# Redesigning a two-helix minibinder against a bacterial DUF2087 domain-containing protein

The target is a DUF2087 domain-containing protein from Bacteria.

Target sequence: MSRTPLPLNAGDISAFARSLRSQLADCERTPSHVELLNMLARSAGCRNFQHLRAQLVARDQLDGPKPTPAPVDYVQVRRLARLFDASGHLLRWPTKFSQRAPCLWVLWSRIPPRQTFTEKQINELLLANHLFGDHALLRRELYDNGLVTRSMDCREYRRIERQPPPGACALIRHLGTRTQPERIKQGHSPCPRREDATVMRQADSSLLTPEAETPNQRV

Starting design, a 66-residue minibinder: SFEEKQEEAFEEAYEIMRDFNKRGLRNSEEYKEFLKLWDMLEDIENEEDFEEFEILFEAFKKKYNQ

The structures and effects described here all come from a prediction model's view of the interface, and no experiment has tested any of them.

## Round 1: Glu7Tyr + Asn21Tyr + Tyr31Phe + Leu35Glu

Glu7Tyr + Asn21Tyr + Tyr31Phe + Leu35Glu, made together, scored far below the starting design, which stayed the working design. In helix 1, Glu7 had formed a salt bridge with target Arg82, while Asn21 had hydrogen-bonded to the backbone of target Leu91 and rested against Leu131. In helix 2, Leu35 had covered target Arg92, with Tyr31 at the edge of the same arginine. The variant's placement was too uncertain to show what replaced these contacts. Losing the charge opposite Arg82 may have contributed, but four substitutions together cannot be separated.

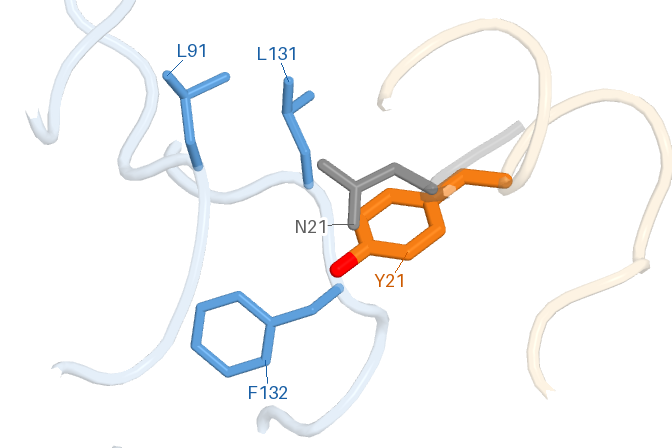
Asn21Tyr near target residues Leu91, Leu131 and Phe132, with the old side chain in gray, the new one in orange and the target in blue. Only one of the repeated predictions is pictured each time, with dashes for its possible hydrogen bonds; some don't hold up in repeat predictions, and the text doesn't count them.

## Round 2: Tyr31Phe

Tyr31Phe alone gave a poorer predicted binder, so Tyr31 was kept. The substitution removes a single hydroxyl group from a helix 2 residue that made only slight contact with target Arg92. The new placement was not reliable enough to compare, and the old contacts do not explain the drop.

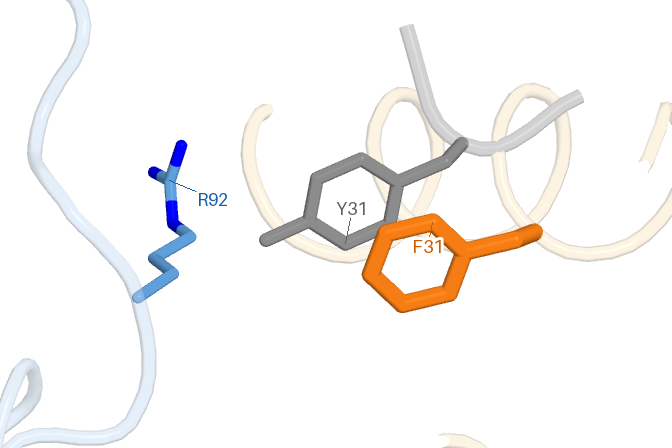
Tyr31Phe in helix 2, beside target Arg92.

## Round 3: Glu42Lys

Glu42Lys scored far below the working design and was dropped. Glu42, in helix 2, had paired its negative charge with target Lys96 and hydrogen-bonded to target Gln99. No dependable contacts could be read for the lysine, but a positive charge facing Lys96 would probably repel it.

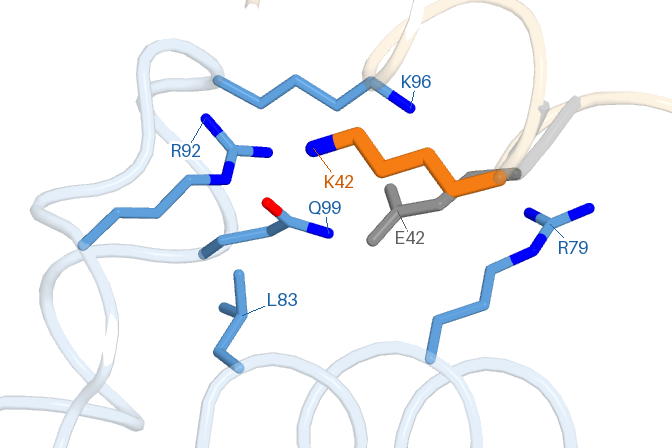
Glu42Lys laid onto the earlier design's pose, near target Arg79, Leu83, Arg92, Lys96 and Gln99.

## Round 4: Asp39Asn

With Asp39Asn, the design became a poorer predicted binder, and the aspartate stayed. Asp39 sits in helix 2, where it formed a salt bridge with target Arg92, hydrogen-bonded to Thr95 and lay against Lys96. Asparagine is nearly the same size but uncharged, so the likely cost was the attraction to Arg92. The variant's own contacts were too uncertain to confirm this.

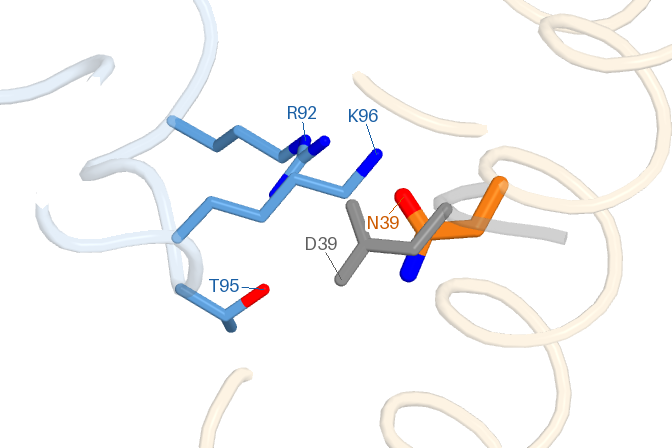
Asp39Asn near target Arg92, Thr95 and Lys96.

## Round 5: Asp43Asn

Asp43Asn also scored below the working design, which went forward unchanged. One turn along helix 2 from Asp39, Asp43 had formed a salt bridge with target Lys96. Asparagine cannot supply that charge. This is a candidate reason rather than an established one, since the model gave no trustworthy placement for the variant.

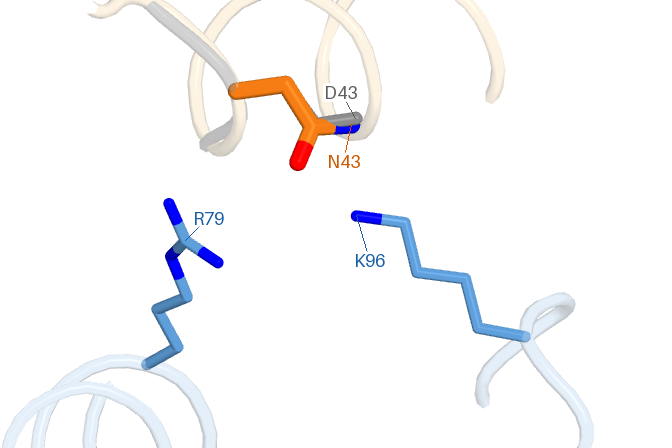
Asp43Asn laid onto the earlier design's pose, near target Arg79 and Lys96.

## Round 6: Arg26Leu

Arg26Leu made a poorer predicted binder, and Arg26 was retained. This residue lies in the loop between the helices, where its side chain rested on target Phe132. Leucine is also able to sit against an aromatic ring, but it is shorter and uncharged, and either difference may have mattered. The new contacts could not be read with confidence.

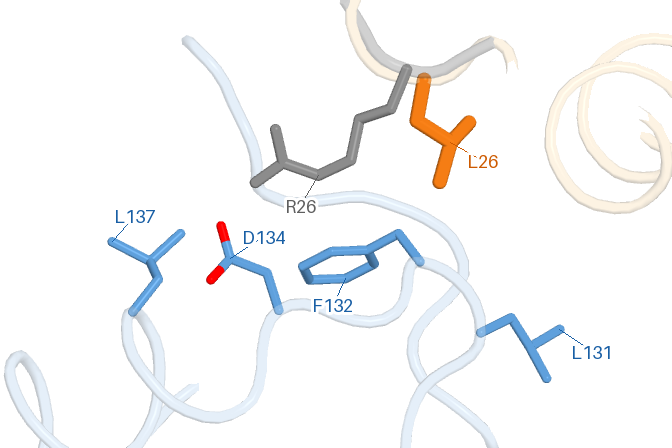
Arg26Leu laid onto the earlier design's pose, near target Leu131, Phe132, Asp134 and Leu137.

## Round 7: Tyr14Glu

Tyr14Glu was a better predicted binder than the starting design and became the working design. In helix 1, Tyr14 had covered target Arg82 and Leu91. Glu14 kept Leu91 but lay close to Asp85, a neighbor of like charge. Elsewhere, the binder's Glu42 gained a salt bridge with target Arg92. The local contacts alone do not account for the gain; the added negative charge may suit a surface rich in arginine and lysine.

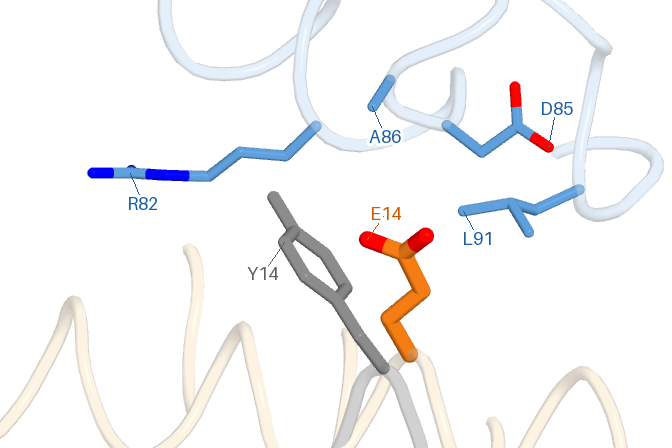
Tyr14Glu near target Arg82, Asp85, Ala86 and Leu91.

## Round 8: Met17Ile

Met17Ile scored above the working design and was carried forward with Glu14. Residue 17, in helix 1, touched target Leu91 and Arg92 both before and after. With the contacts unchanged, the improvement is not explained by them, though the more compact isoleucine may simply fit better.

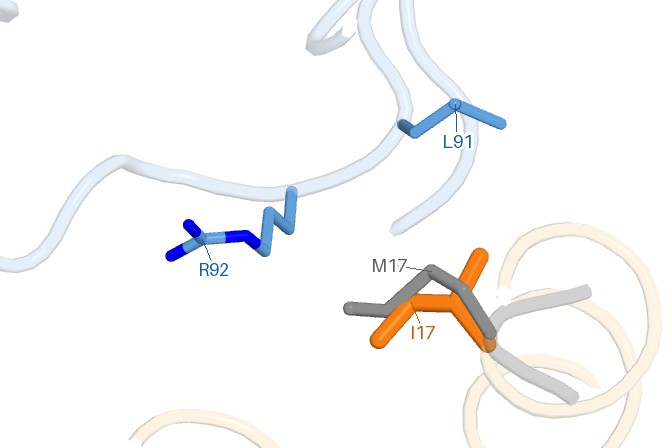
Met17Ile near target Leu91 and Arg92.

## Round 9: Arg18Lys

Arg18Lys scored about level with the working design and was not adopted. Arg18, in helix 1, had formed a salt bridge with target Asp85; Lys18 instead lay along Leu91 and Leu131. Arg26 gained contact with target Asp134, while Glu42 lost its salt bridge with Arg92. These gains and losses may roughly have cancelled.

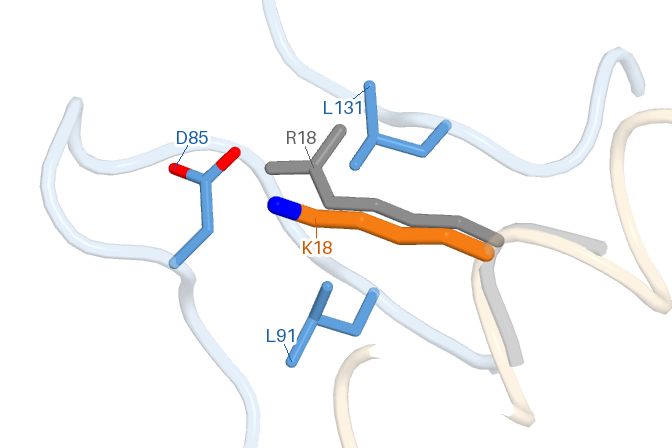
Arg18Lys near target Asp85, Leu91 and Leu131.

## Round 10: Glu7Arg + Asn21Phe + Leu35Tyr + Glu42Leu

The combination Glu7Arg + Asn21Phe + Leu35Tyr + Glu42Leu was a poorer predicted binder, and none of it was kept. Arg7 held no steady contact, where Glu7 had paired with target Arg82. Phe21 still lay against Leu131 and Phe132 but lost the hydrogen bonds to the backbone of Leu91 and Leu131. Tyr35 did gain hydrogen bonds, to Arg92 and to the backbone of Trp93. Leu42 touched Leu83 but gave up the salt bridges with Arg92 and Lys96 and the hydrogen bond to Gln99. The lost charge pairs at 7 and 42 are plausible causes, though the round does not isolate either.

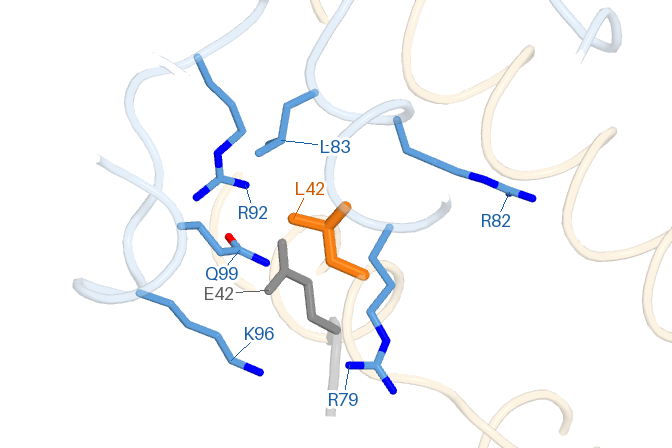
Glu42Leu near target Arg79, Arg82, Leu83, Arg92, Lys96 and Gln99.

## Round 11: Asp43Arg

Asp43Arg left the predicted score essentially unchanged, and Asp43 stayed. In the working design, Asp43 formed salt bridges with target Arg79 and Lys96; Arg43 placed a like charge near Lys96. Asp39 shifted its salt bridge from Arg92 to Lys96, and Trp38 gained contact with Arg82, which may have compensated. Because reversing the charge cost little while Asp43Asn had cost more, charge alone does not explain this position.

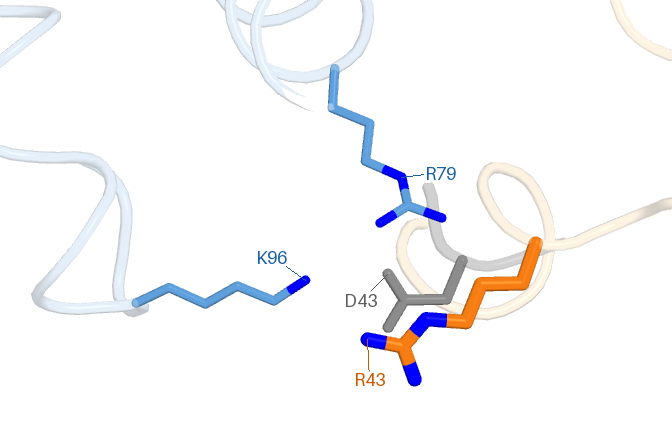
Asp43Arg near target Arg79 and Lys96.

## Round 12: Trp38Phe

Trp38Phe scored far below the working design and was rejected. Both side chains, in the middle of helix 2, lay against target Arg92, but Ile17 lost its own contact with that arginine in the variant. Phenylalanine's smaller aromatic surface probably covers Arg92 less well.

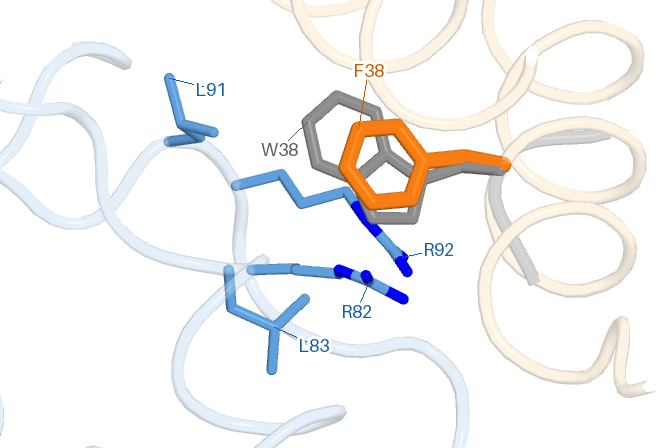
Trp38Phe with the old binder laid onto the new pose, near target Arg82, Leu83, Leu91 and Arg92.

## Round 13: Glu14Phe

Glu14Phe, which put an aromatic back at position 14, was a poorer predicted binder, so Glu14 remained. Phe14 still touched target Leu91 but no longer Asp85, and Glu42 lost its salt bridge with Arg92. As with the original tyrosine, an uncharged aromatic ranked below glutamate, which suggests that the negative charge helps here.

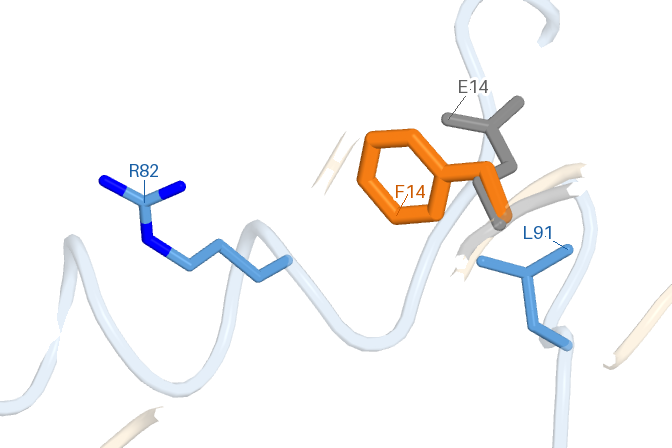
Glu14Phe with the old binder laid onto the new pose, near target Arg82 and Leu91.

## Round 14: Tyr31Phe

Tyr31Phe, tried again now that Glu14 and Ile17 were in place, once more scored below the working design. Tyr31's slight contact with target Arg92 disappeared, and Leu35 lost its contact with Thr95. These are small changes, and they leave the size of the effect largely unexplained.

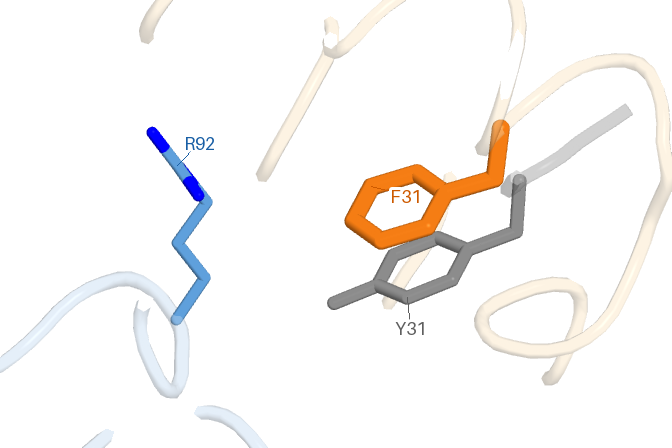
Tyr31Phe in the updated design, beside target Arg92.

## Round 15: Leu35Val

Leu35Val yielded a better predicted binder and joined the working design. Leu35 had touched target Arg92 and Thr95; Val35 kept only Arg92. The contact list therefore does not explain the gain, although a smaller side chain may fit more comfortably against Arg92.

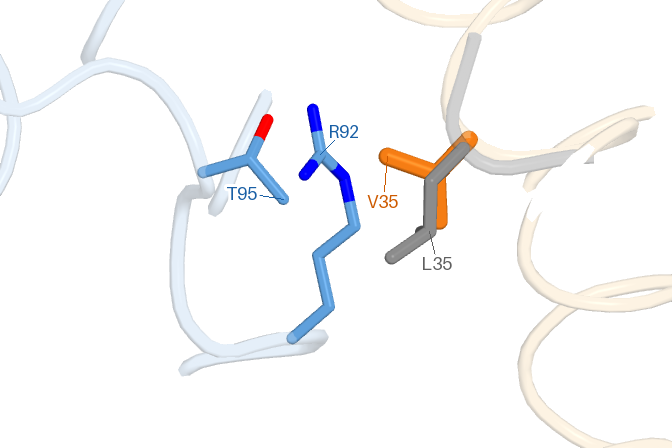
Leu35Val near target Arg92 and Thr95.

## Round 16: Phe10Trp + Arg18Lys + Lys36Arg + Glu42Asp

Phe10Trp + Arg18Lys + Lys36Arg + Glu42Asp scored above the working design as a set, and all four were carried forward. Trp10 kept the contact with target Arg82. Lys18 held the salt bridge with Asp85 while also lying along Leu91 and Leu131. Residue 36 had no steady target contact in either form. Asp42 lost the salt bridge with Arg92 but kept those to Lys96 and Gln99, and Trp38 gained contact with Arg82 and Leu83. The broader tryptophan at position 10 may have helped, but no single substitution can be credited.

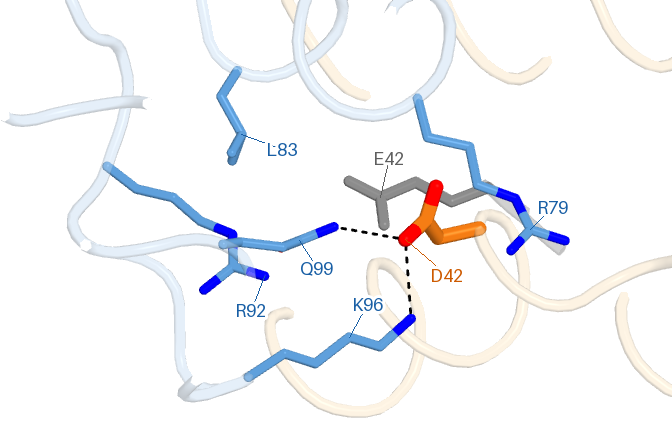
Glu42Asp near target Arg79, Leu83, Arg92, Lys96 and Gln99.

## Round 17: Val35Gly

Val35Gly scored far below the working design, and Val35 was kept. Glycine left only a trace of contact with target Arg92, and Lys18 lost its salt bridge with Asp85. With no side chain, glycine probably leaves Arg92 poorly covered.

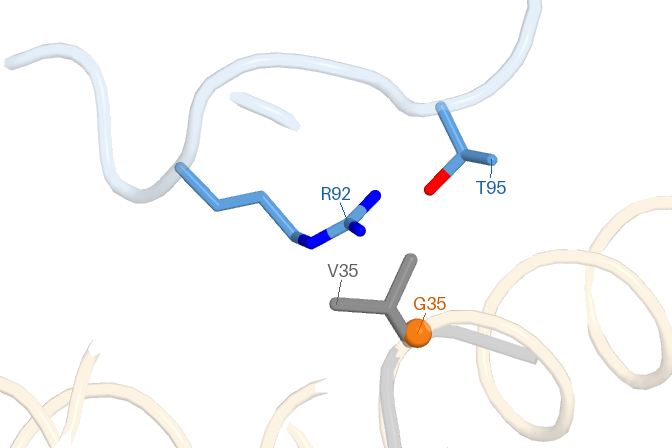
Val35Gly with the old binder laid onto the new pose, near target Arg92 and Thr95.

## The final design

The best design was the one from round 16, carrying Phe10Trp, Tyr14Glu, Met17Ile, Arg18Lys, Leu35Val, Lys36Arg and Glu42Asp. It was predicted to be a far better binder than the starting design.

Final design: SFEEKQEEAWEEAEEIIKDFNKRGLRNSEEYKEFVRLWDMLDDIENEEDFEEFEILFEAFKKKYNQ

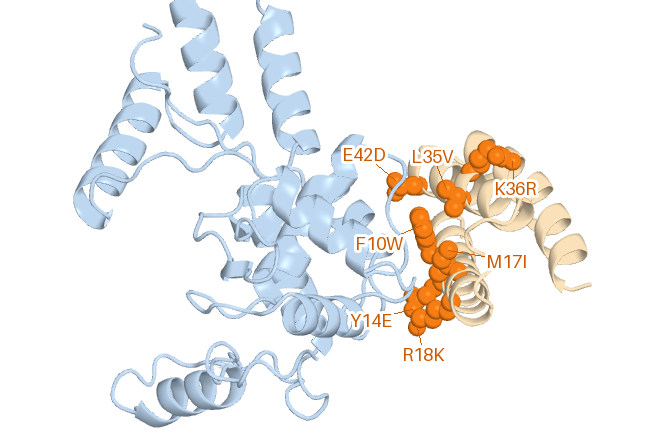
The whole final complex, with the target in pale blue, the binder in pale orange and the side chains that differ from the start as orange spheres.

## What this target wants from a binder

The target offers a positively charged surface, with Arg79, Arg82, Arg92 and Lys96, beside a greasier patch of Leu91, Leu131 and Phe132. The predictions favor acids facing the first. Asp39 is the clearest case, since losing its charge alone lowered the score. Position 42 also favors an acid: lysine was far worse, while leucine failed only within a group, and aspartate was never compared with glutamate on its own. Glu7 looks useful opposite Arg82, though its replacements were tried only in groups. Glutamate at 14 outranked both tyrosine and phenylalanine. Asp43 is less clear, as asparagine hurt but arginine did not.

Arg92 also needs covering. The predictions favor tryptophan at 38, isoleucine over methionine at 17, and valine over leucine at 35, where glycine should be avoided. Tryptophan at 10, against Arg82, is promising but was not isolated.

Near Asp85 and Asp134 the binder should be positive: lysine or arginine at 18, and arginine rather than leucine at 26, which also reaches Phe132. Asn21 is worth keeping for its hydrogen bonds to the target backbone, though its bulky aromatic replacements failed only in groups. Tyr31 should stay as well, since phenylalanine lowered the score in both rounds that tested it alone, for reasons the contacts do not reveal.